The target was the arsenate reductase ArsC from an unclassified Campylobacter, or possibly one domain of it. Its site was a mostly helical surface that mixed charged and aromatic side chains, and an 88-residue minibinder met it with its third and fourth helices.

Target sequence: MKVAFICVHNSCRSQIAEALAKSKRLNNIEFYSAGTSLKPINPKAIRYLKSEFNIDISKEKSKLIDSLADIDYVITMGCNVECPSLKHNIARYDFGIADPSDYSKKDFIKTIYEIDKKIDEFLKNIGVLDEK

Starting binder sequence: SKEEAEKEYKRAMKRLLRFIRKKKGIKKKQKKELKKLEKMVKNGEYTIRVGNMIFDLAEDVSKGFKKEVKELRKAQAKIRDYRYKELQ

Binder helix 3 lay along target residues S51 to N54 and reached R25, while helix 4 ran beside the target helix bearing I109, K110, Y113 and D116. All structures and binding effects described here were computed, and none was tested in an experiment. Each trial applied mutations chosen by a script to the best design so far, called the reference, and was compared with it. Mutated residues always belonged to the binder.

Trial 1 combined I48->V in helix 3 with R73->K in helix 4. I48 had rested against target F53 and Y113, and R73 had lain along target K24 and hydrogen-bonded to its backbone. The pair was predicted to bind better and became the reference. V48 touched only F53, and K73 hardly reached K24. The smaller valine may have eased the fit beside the target's rings, but neither mutation was tried alone.

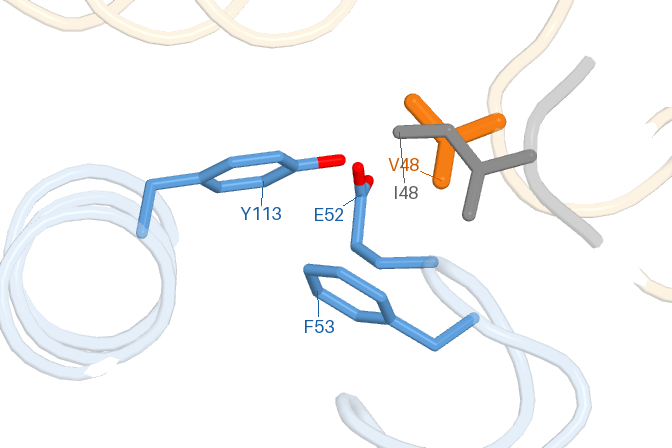
I48->V beside target E52, F53 and Y113, with the old side chain in gray, the new one in orange and target residues in blue. The close-ups each come from a single predicted structure, whose polar contacts are dashed; a bond that most other predictions lack is treated as absent in the text.

Trial 2 made R80->Q and R83->N in helix 4. R80 had formed a salt bridge with target D116 and touched F53, while R83 had paired with target E52 and leaned on Y113. By the model, this variant was far less likely to bind. It had no reliable placement on the target, possibly because two shorter, neutral amides could replace neither salt bridge.

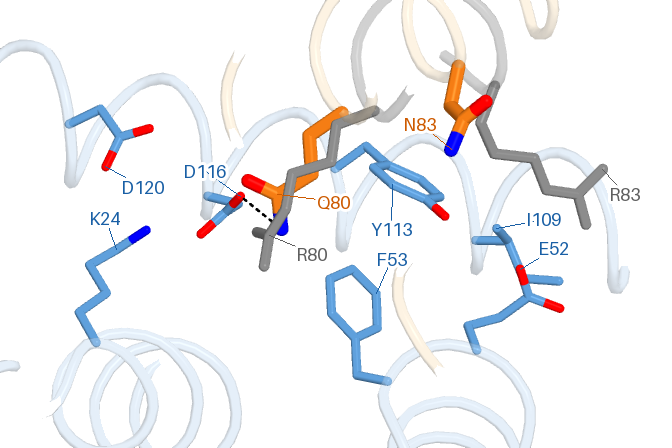
R80->Q and R83->N, with target residues including E52, F53, Y113 and D116.

In trial 3, R83->Y alone replaced the arginine that met target E52 and Y113. Predicted binding was far worse. The tyrosine still lay against Y113 but could not form the salt bridge, which suggested that contact with the ring was not enough without the charge pair to E52.

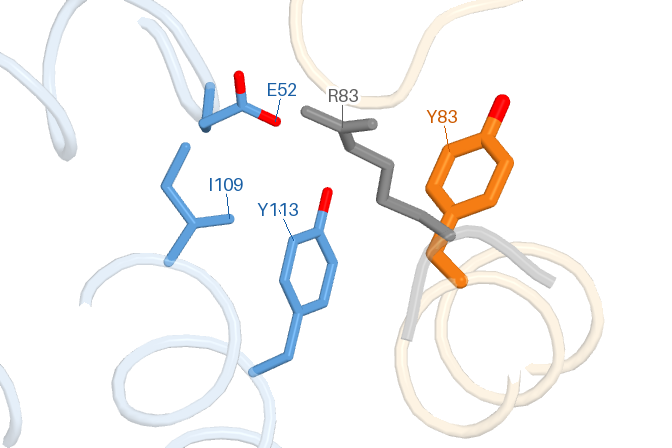
R83->Y near target E52, I109 and Y113.

Trial 4 reversed a charge in helix 3 with D56->K, where the aspartate had formed a salt bridge with target R25. The variant was about as likely to bind, by the model, and the reference stood. K56 found no lasting partner. The lost bridge may have been worth little, as is common for charge pairs exposed to water.

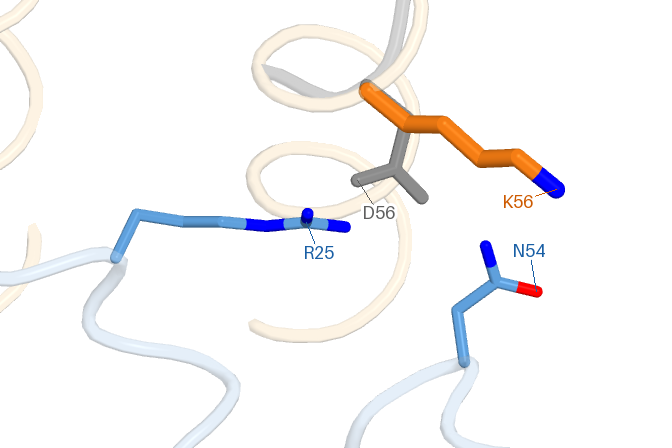
D56->K near target R25 and N54.

Trial 5 introduced V48->W at a helix 3 position that had touched only target F53. The design was predicted to bind far worse. Tryptophan reached both F53 and Y113, but binder R83 lost its salt bridge to target E52, and binder E59 lost its bridge to target R25. The bulky ring probably shifted how the helices sat, gaining contact at the expense of charge pairs elsewhere.

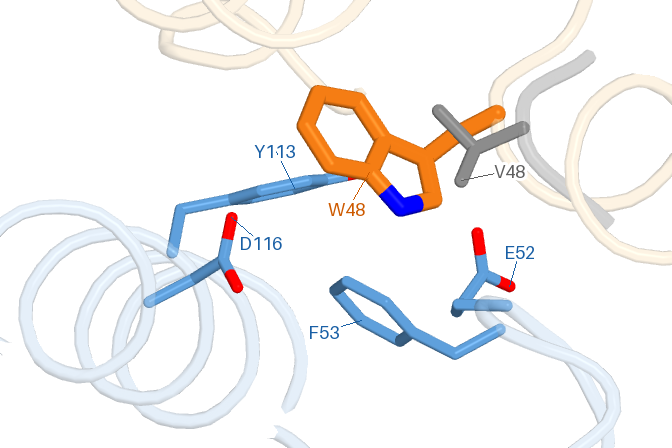
V48->W among target E52, F53, Y113 and D116.

Trial 6 shortened the binder's C-terminal side chain with Q88->N. The glutamine had only grazed target K106 and K110. Predicted binding was essentially unchanged, and the mutation was not kept. N88 gained a hydrogen bond to K110, which probably counted for little at a flexible chain end.

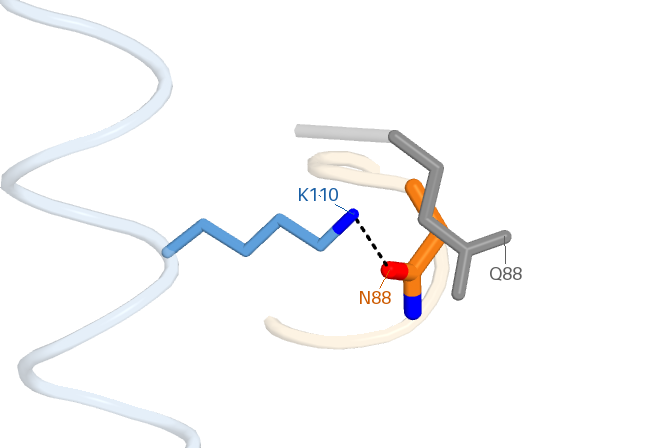
Q88->N next to target K110.

Trial 7 paired N52->V in helix 3 with K70->W in helix 4. Binder N52 had touched target F53 and hydrogen-bonded to its backbone, whereas K70 had no steady partner. The model found the pair about as likely to bind as the reference, which was retained. V52 stayed against F53 without the hydrogen bond, and W70 reached target K132. Either both changes mattered little or they offset each other.

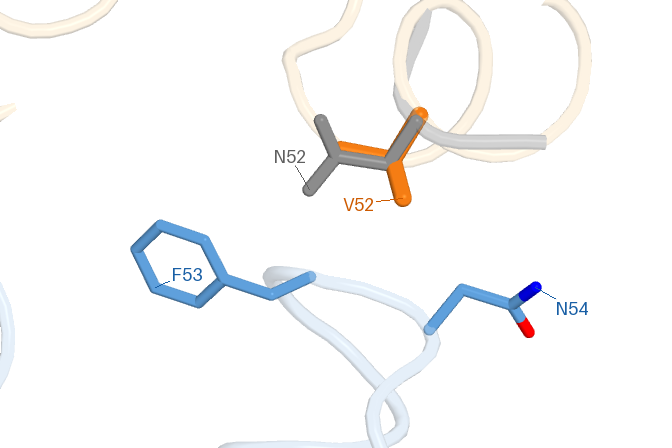
N52->V beside target F53 and N54.

In trial 8, L87->F enlarged a residue near the end of helix 4 that had nestled against target I109, K110 and Y113. This variant was predicted to bind worse. Phenylalanine met the same residues, and some contacts appeared elsewhere, so the contacts did not explain the decline. A flat, rigid ring may have matched this patch less well than leucine.

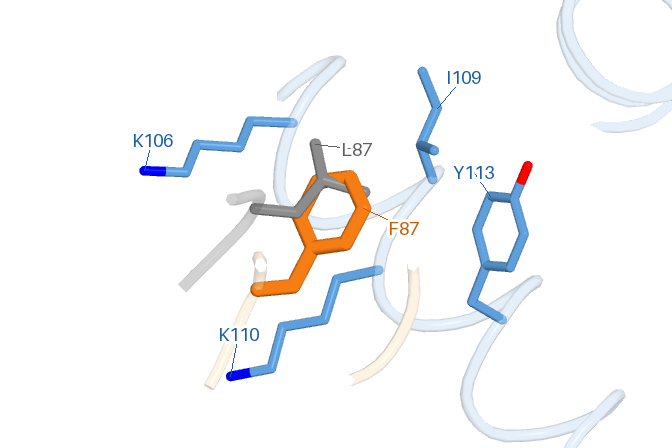
L87->F with target K106, I109, K110 and Y113.

Trial 9 made R80->F. The arginine had touched target F53 and paired with D116, while also lying near the like charge of target K24. By the model, binding became far less likely, and no dependable arrangement of the complex emerged. Any relief from repulsion by K24 was apparently outweighed by losing the charged partner for D116.

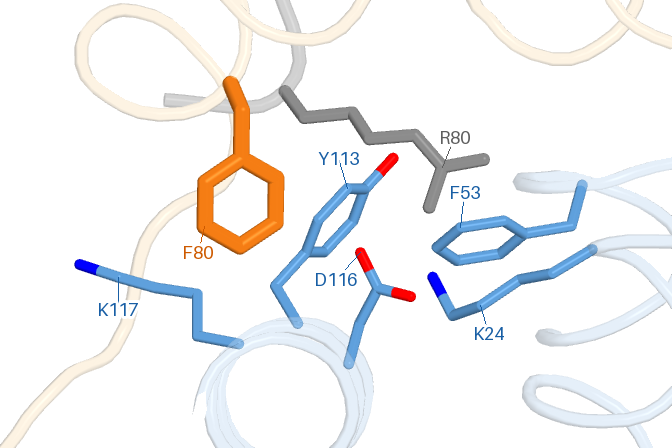
R80->F laid onto the reference pose, with target K24, F53, Y113, D116 and K117.

Trial 10 joined M53->H in helix 3 to R83->K in helix 4. Binder M53 had touched target N54, and R83 had engaged target E52 and Y113. Together the mutations were predicted to make binding far worse. H53 still met N54 and K83 still met Y113, but the bridge to E52 was gone, and binder L87 left target I109. Lysine may have lacked the reach and geometry of arginine, although the histidine could have shared the blame.

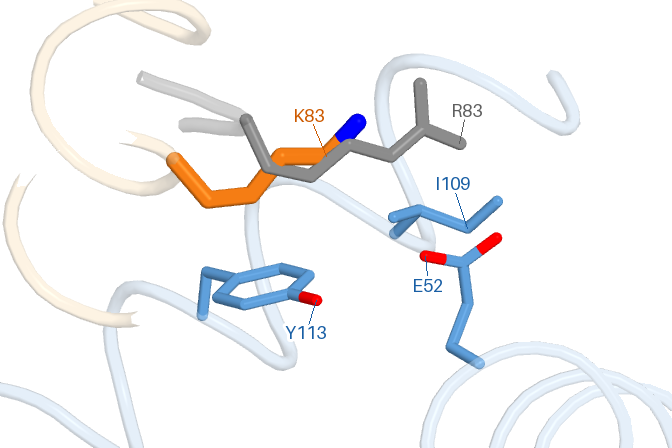
R83->K near target E52, I109 and Y113.

Trial 11 made E59->Y in helix 3, replacing a glutamate that had formed a salt bridge with target R25. The variant was more likely to bind, by the model, and became the reference, with V48 and K73 carried along. Y59 lay against R25, while binder R80 lost touch with target F53. Covering the arginine's side chain may have been worth more than pairing with its charge, since a glutamate is costly to draw out of water.

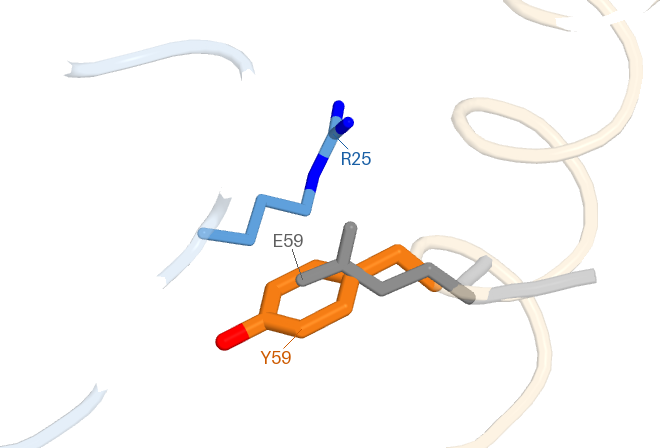
E59->Y beside target R25.

Trial 12 changed neighbors in helix 4 with R83->Q and Y84->F. R83 had bridged to target E52 and touched Y113, and Y84 had covered target K110, Y113 and E114. The result was far worse predicted binding. Q83 kept only Y113, and F84 traded K110 for target K117. The missing bridge to E52 was the likeliest cause, in line with trial 3, though the effect of removing the tyrosine hydroxyl was not isolated.

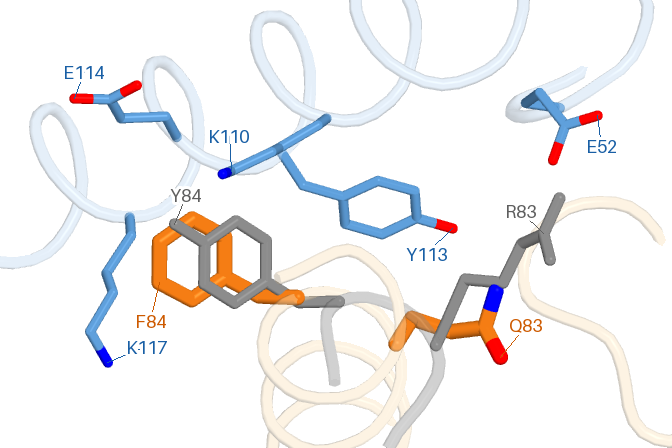
R83->Q and Y84->F with target E52, K110, Y113, E114 and K117.

In trial 13, R49->F altered a helix 3 residue that had lain against target S51 and N54 and shared a backbone-to-backbone hydrogen bond with E52. The likelihood of binding hardly moved in the model, so the reference stayed. F49 preserved those interactions and also leaned on E52. The position did not seem to need a charge, since a large neutral side chain covered the same surface.

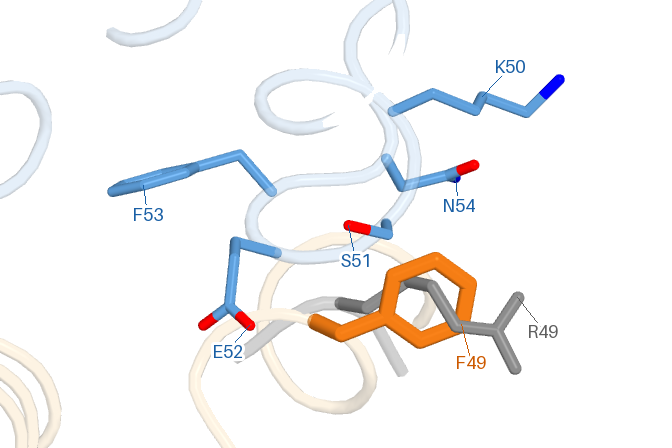
R49->F along target K50, S51, E52, F53 and N54.

Trial 14 used L87->V to shorten the leucine that sat against target I109, K110 and Y113. The model rated this design less likely to bind. Valine kept I109 and K110 and picked up target K106, but no longer reached Y113. Taken with the phenylalanine in trial 8, this suggested a patch sensitive to size and shape, where being hydrophobic was not sufficient.

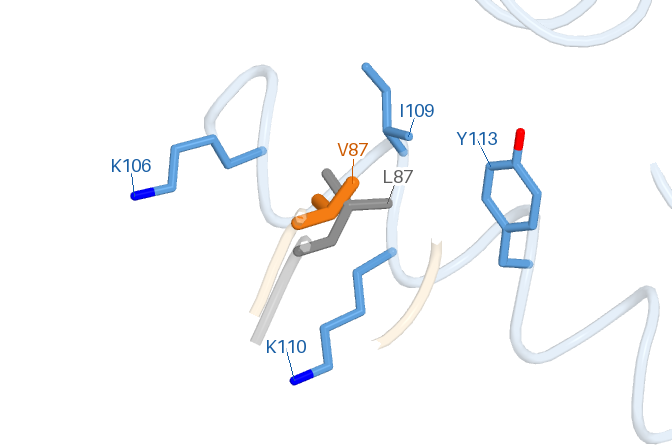
L87->V with target K106, I109, K110 and Y113.

Trial 15 made Y59->K, exchanging the ring that had rested on target R25 for a positive side chain. It was predicted to bind about equally well, and tyrosine was retained. Lysine also lay against R25 despite their like charges. The gain in trial 11 therefore probably did not require an aromatic ring, and may have come from side-chain contact or from removing the glutamate.

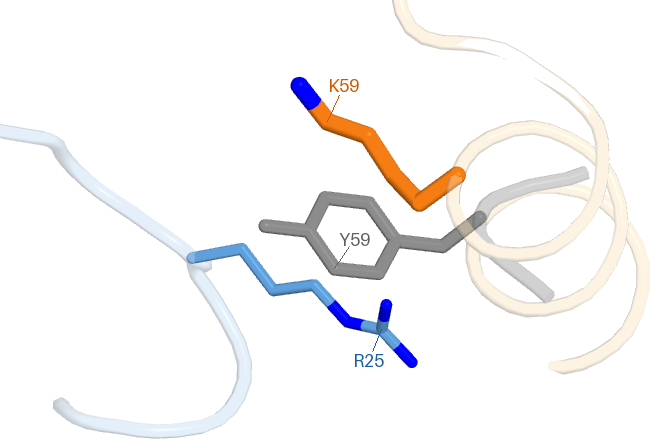
Y59->K beside target R25.

Trial 16 combined K10->E in helix 1 with N43->D in helix 2, where neither original residue had held a contact with the target. Predicted binding stayed about level, and the pair was not carried forward. The new acids made no lasting contact either, as expected for positions outside the two helices that formed the interface.

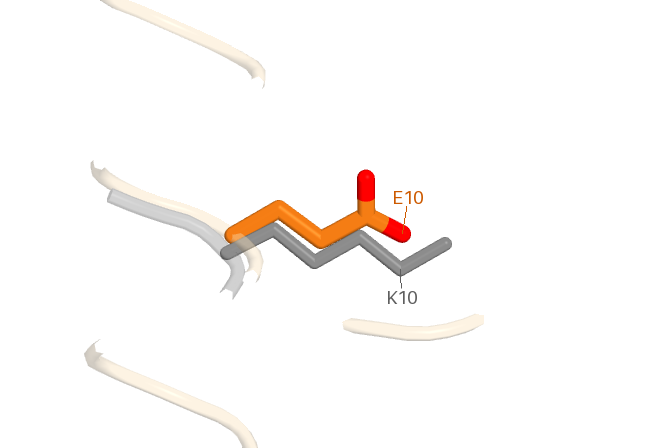
K10->E, with no target residue close enough to be drawn.

Trial 17 brought R80->Y and L87->I into helix 4. In this reference R80 had paired with target D116 and touched Y113, and L87 had met target I109, K110 and Y113. The variant was far less likely to bind, by the model. Y80 touched target F53, Y113 and D116 without a salt bridge, and I87 exchanged I109 for target K106. Trial 9 pointed to the loss of arginine as the main cost, but the isoleucine may have added to it.

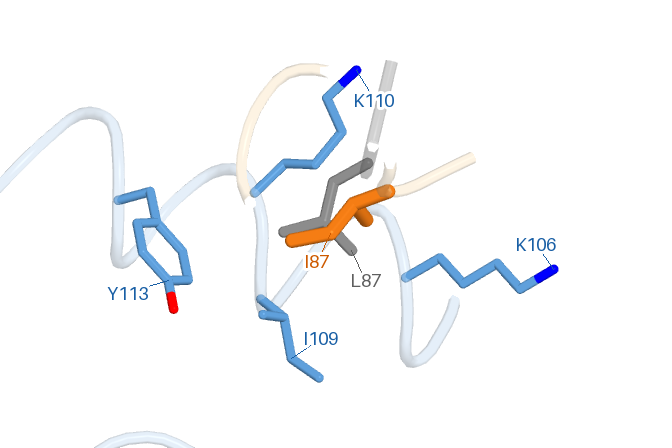
L87->I with target K106, I109, K110 and Y113.

Trial 18 made R49->S in helix 3 and E86->L in helix 4. R49 had covered target S51 and N54 while bonding through its backbone to E52, and E86 had only brushed target K106. This pair was predicted to bind worse. S49 kept the backbone bond but lost S51 and N54, and L86 remained at the fringe of K106. Since phenylalanine had been tolerated at position 49, serine was plausibly too small, though an effect of L86 could not be excluded.

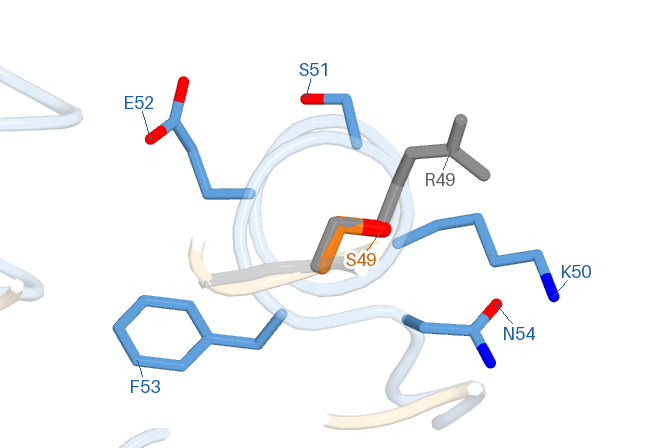
R49->S along target K50, S51, E52, F53 and N54.

Trial 19 combined V48->I, a return to the starting residue, with L87->V. V48 had touched target F53, and L87 had touched target I109, K110 and Y113. By the model, the design was less likely to bind. I48 regained Y113, while V87 lost I109. L87->V alone had already been unfavorable, so the outcome did not settle whether isoleucine at position 48 carried a cost of its own.

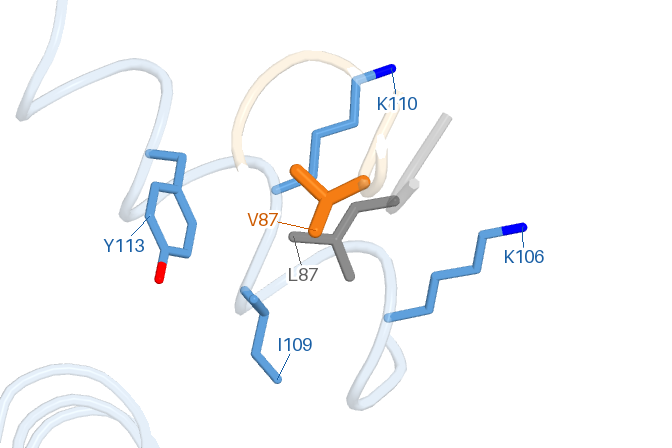
L87->V among target K106, I109, K110 and Y113.

The best design overall was the reference from trial 11, which carried I48->V, E59->Y and R73->K. It was predicted to bind far better than the starting binder, and its interface was modeled with confidence.

Final binder sequence: SKEEAEKEYKRAMKRLLRFIRKKKGIKKKQKKELKKLEKMVKNGEYTVRVGNMIFDLAYDVSKGFKKEVKELKKAQAKIRDYRYKELQ

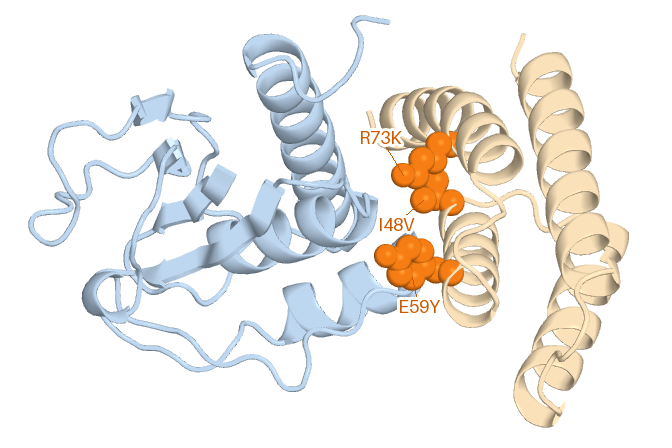
The whole final complex, with the target in pale blue, the binder in pale orange and the side chains that differ from the start as orange spheres.

The predictions favored a binder anchored by two arginines on helix 4, R80 paired with target D116 and R83 with target E52, both lying against target Y113. Every variant that replaced either was predicted to bind far worse, including a single aromatic substitution at each. Further along that helix, the target patch of I109, K110 and Y113 favored leucine at binder position 87 over the larger phenylalanine or the smaller valine. Binder Y84 covered the adjoining surface, although its role was never tested alone.

On helix 3, the predictions favored a compact hydrophobic residue such as valine at position 48 against target F53, a choice that arrived together with lysine at position 73. Position 49 accepted arginine or phenylalanine, both large enough to cover target S51 and N54. At position 59, tyrosine or lysine lying along target R25 was preferred to glutamate. The mutations tried at binder positions 10, 43, 52, 56, 70 and 88 made little predicted difference. The changes to avoid were replacing either anchoring arginine, putting tryptophan at position 48, resizing L87 and, less certainly, shrinking the side chain at position 49.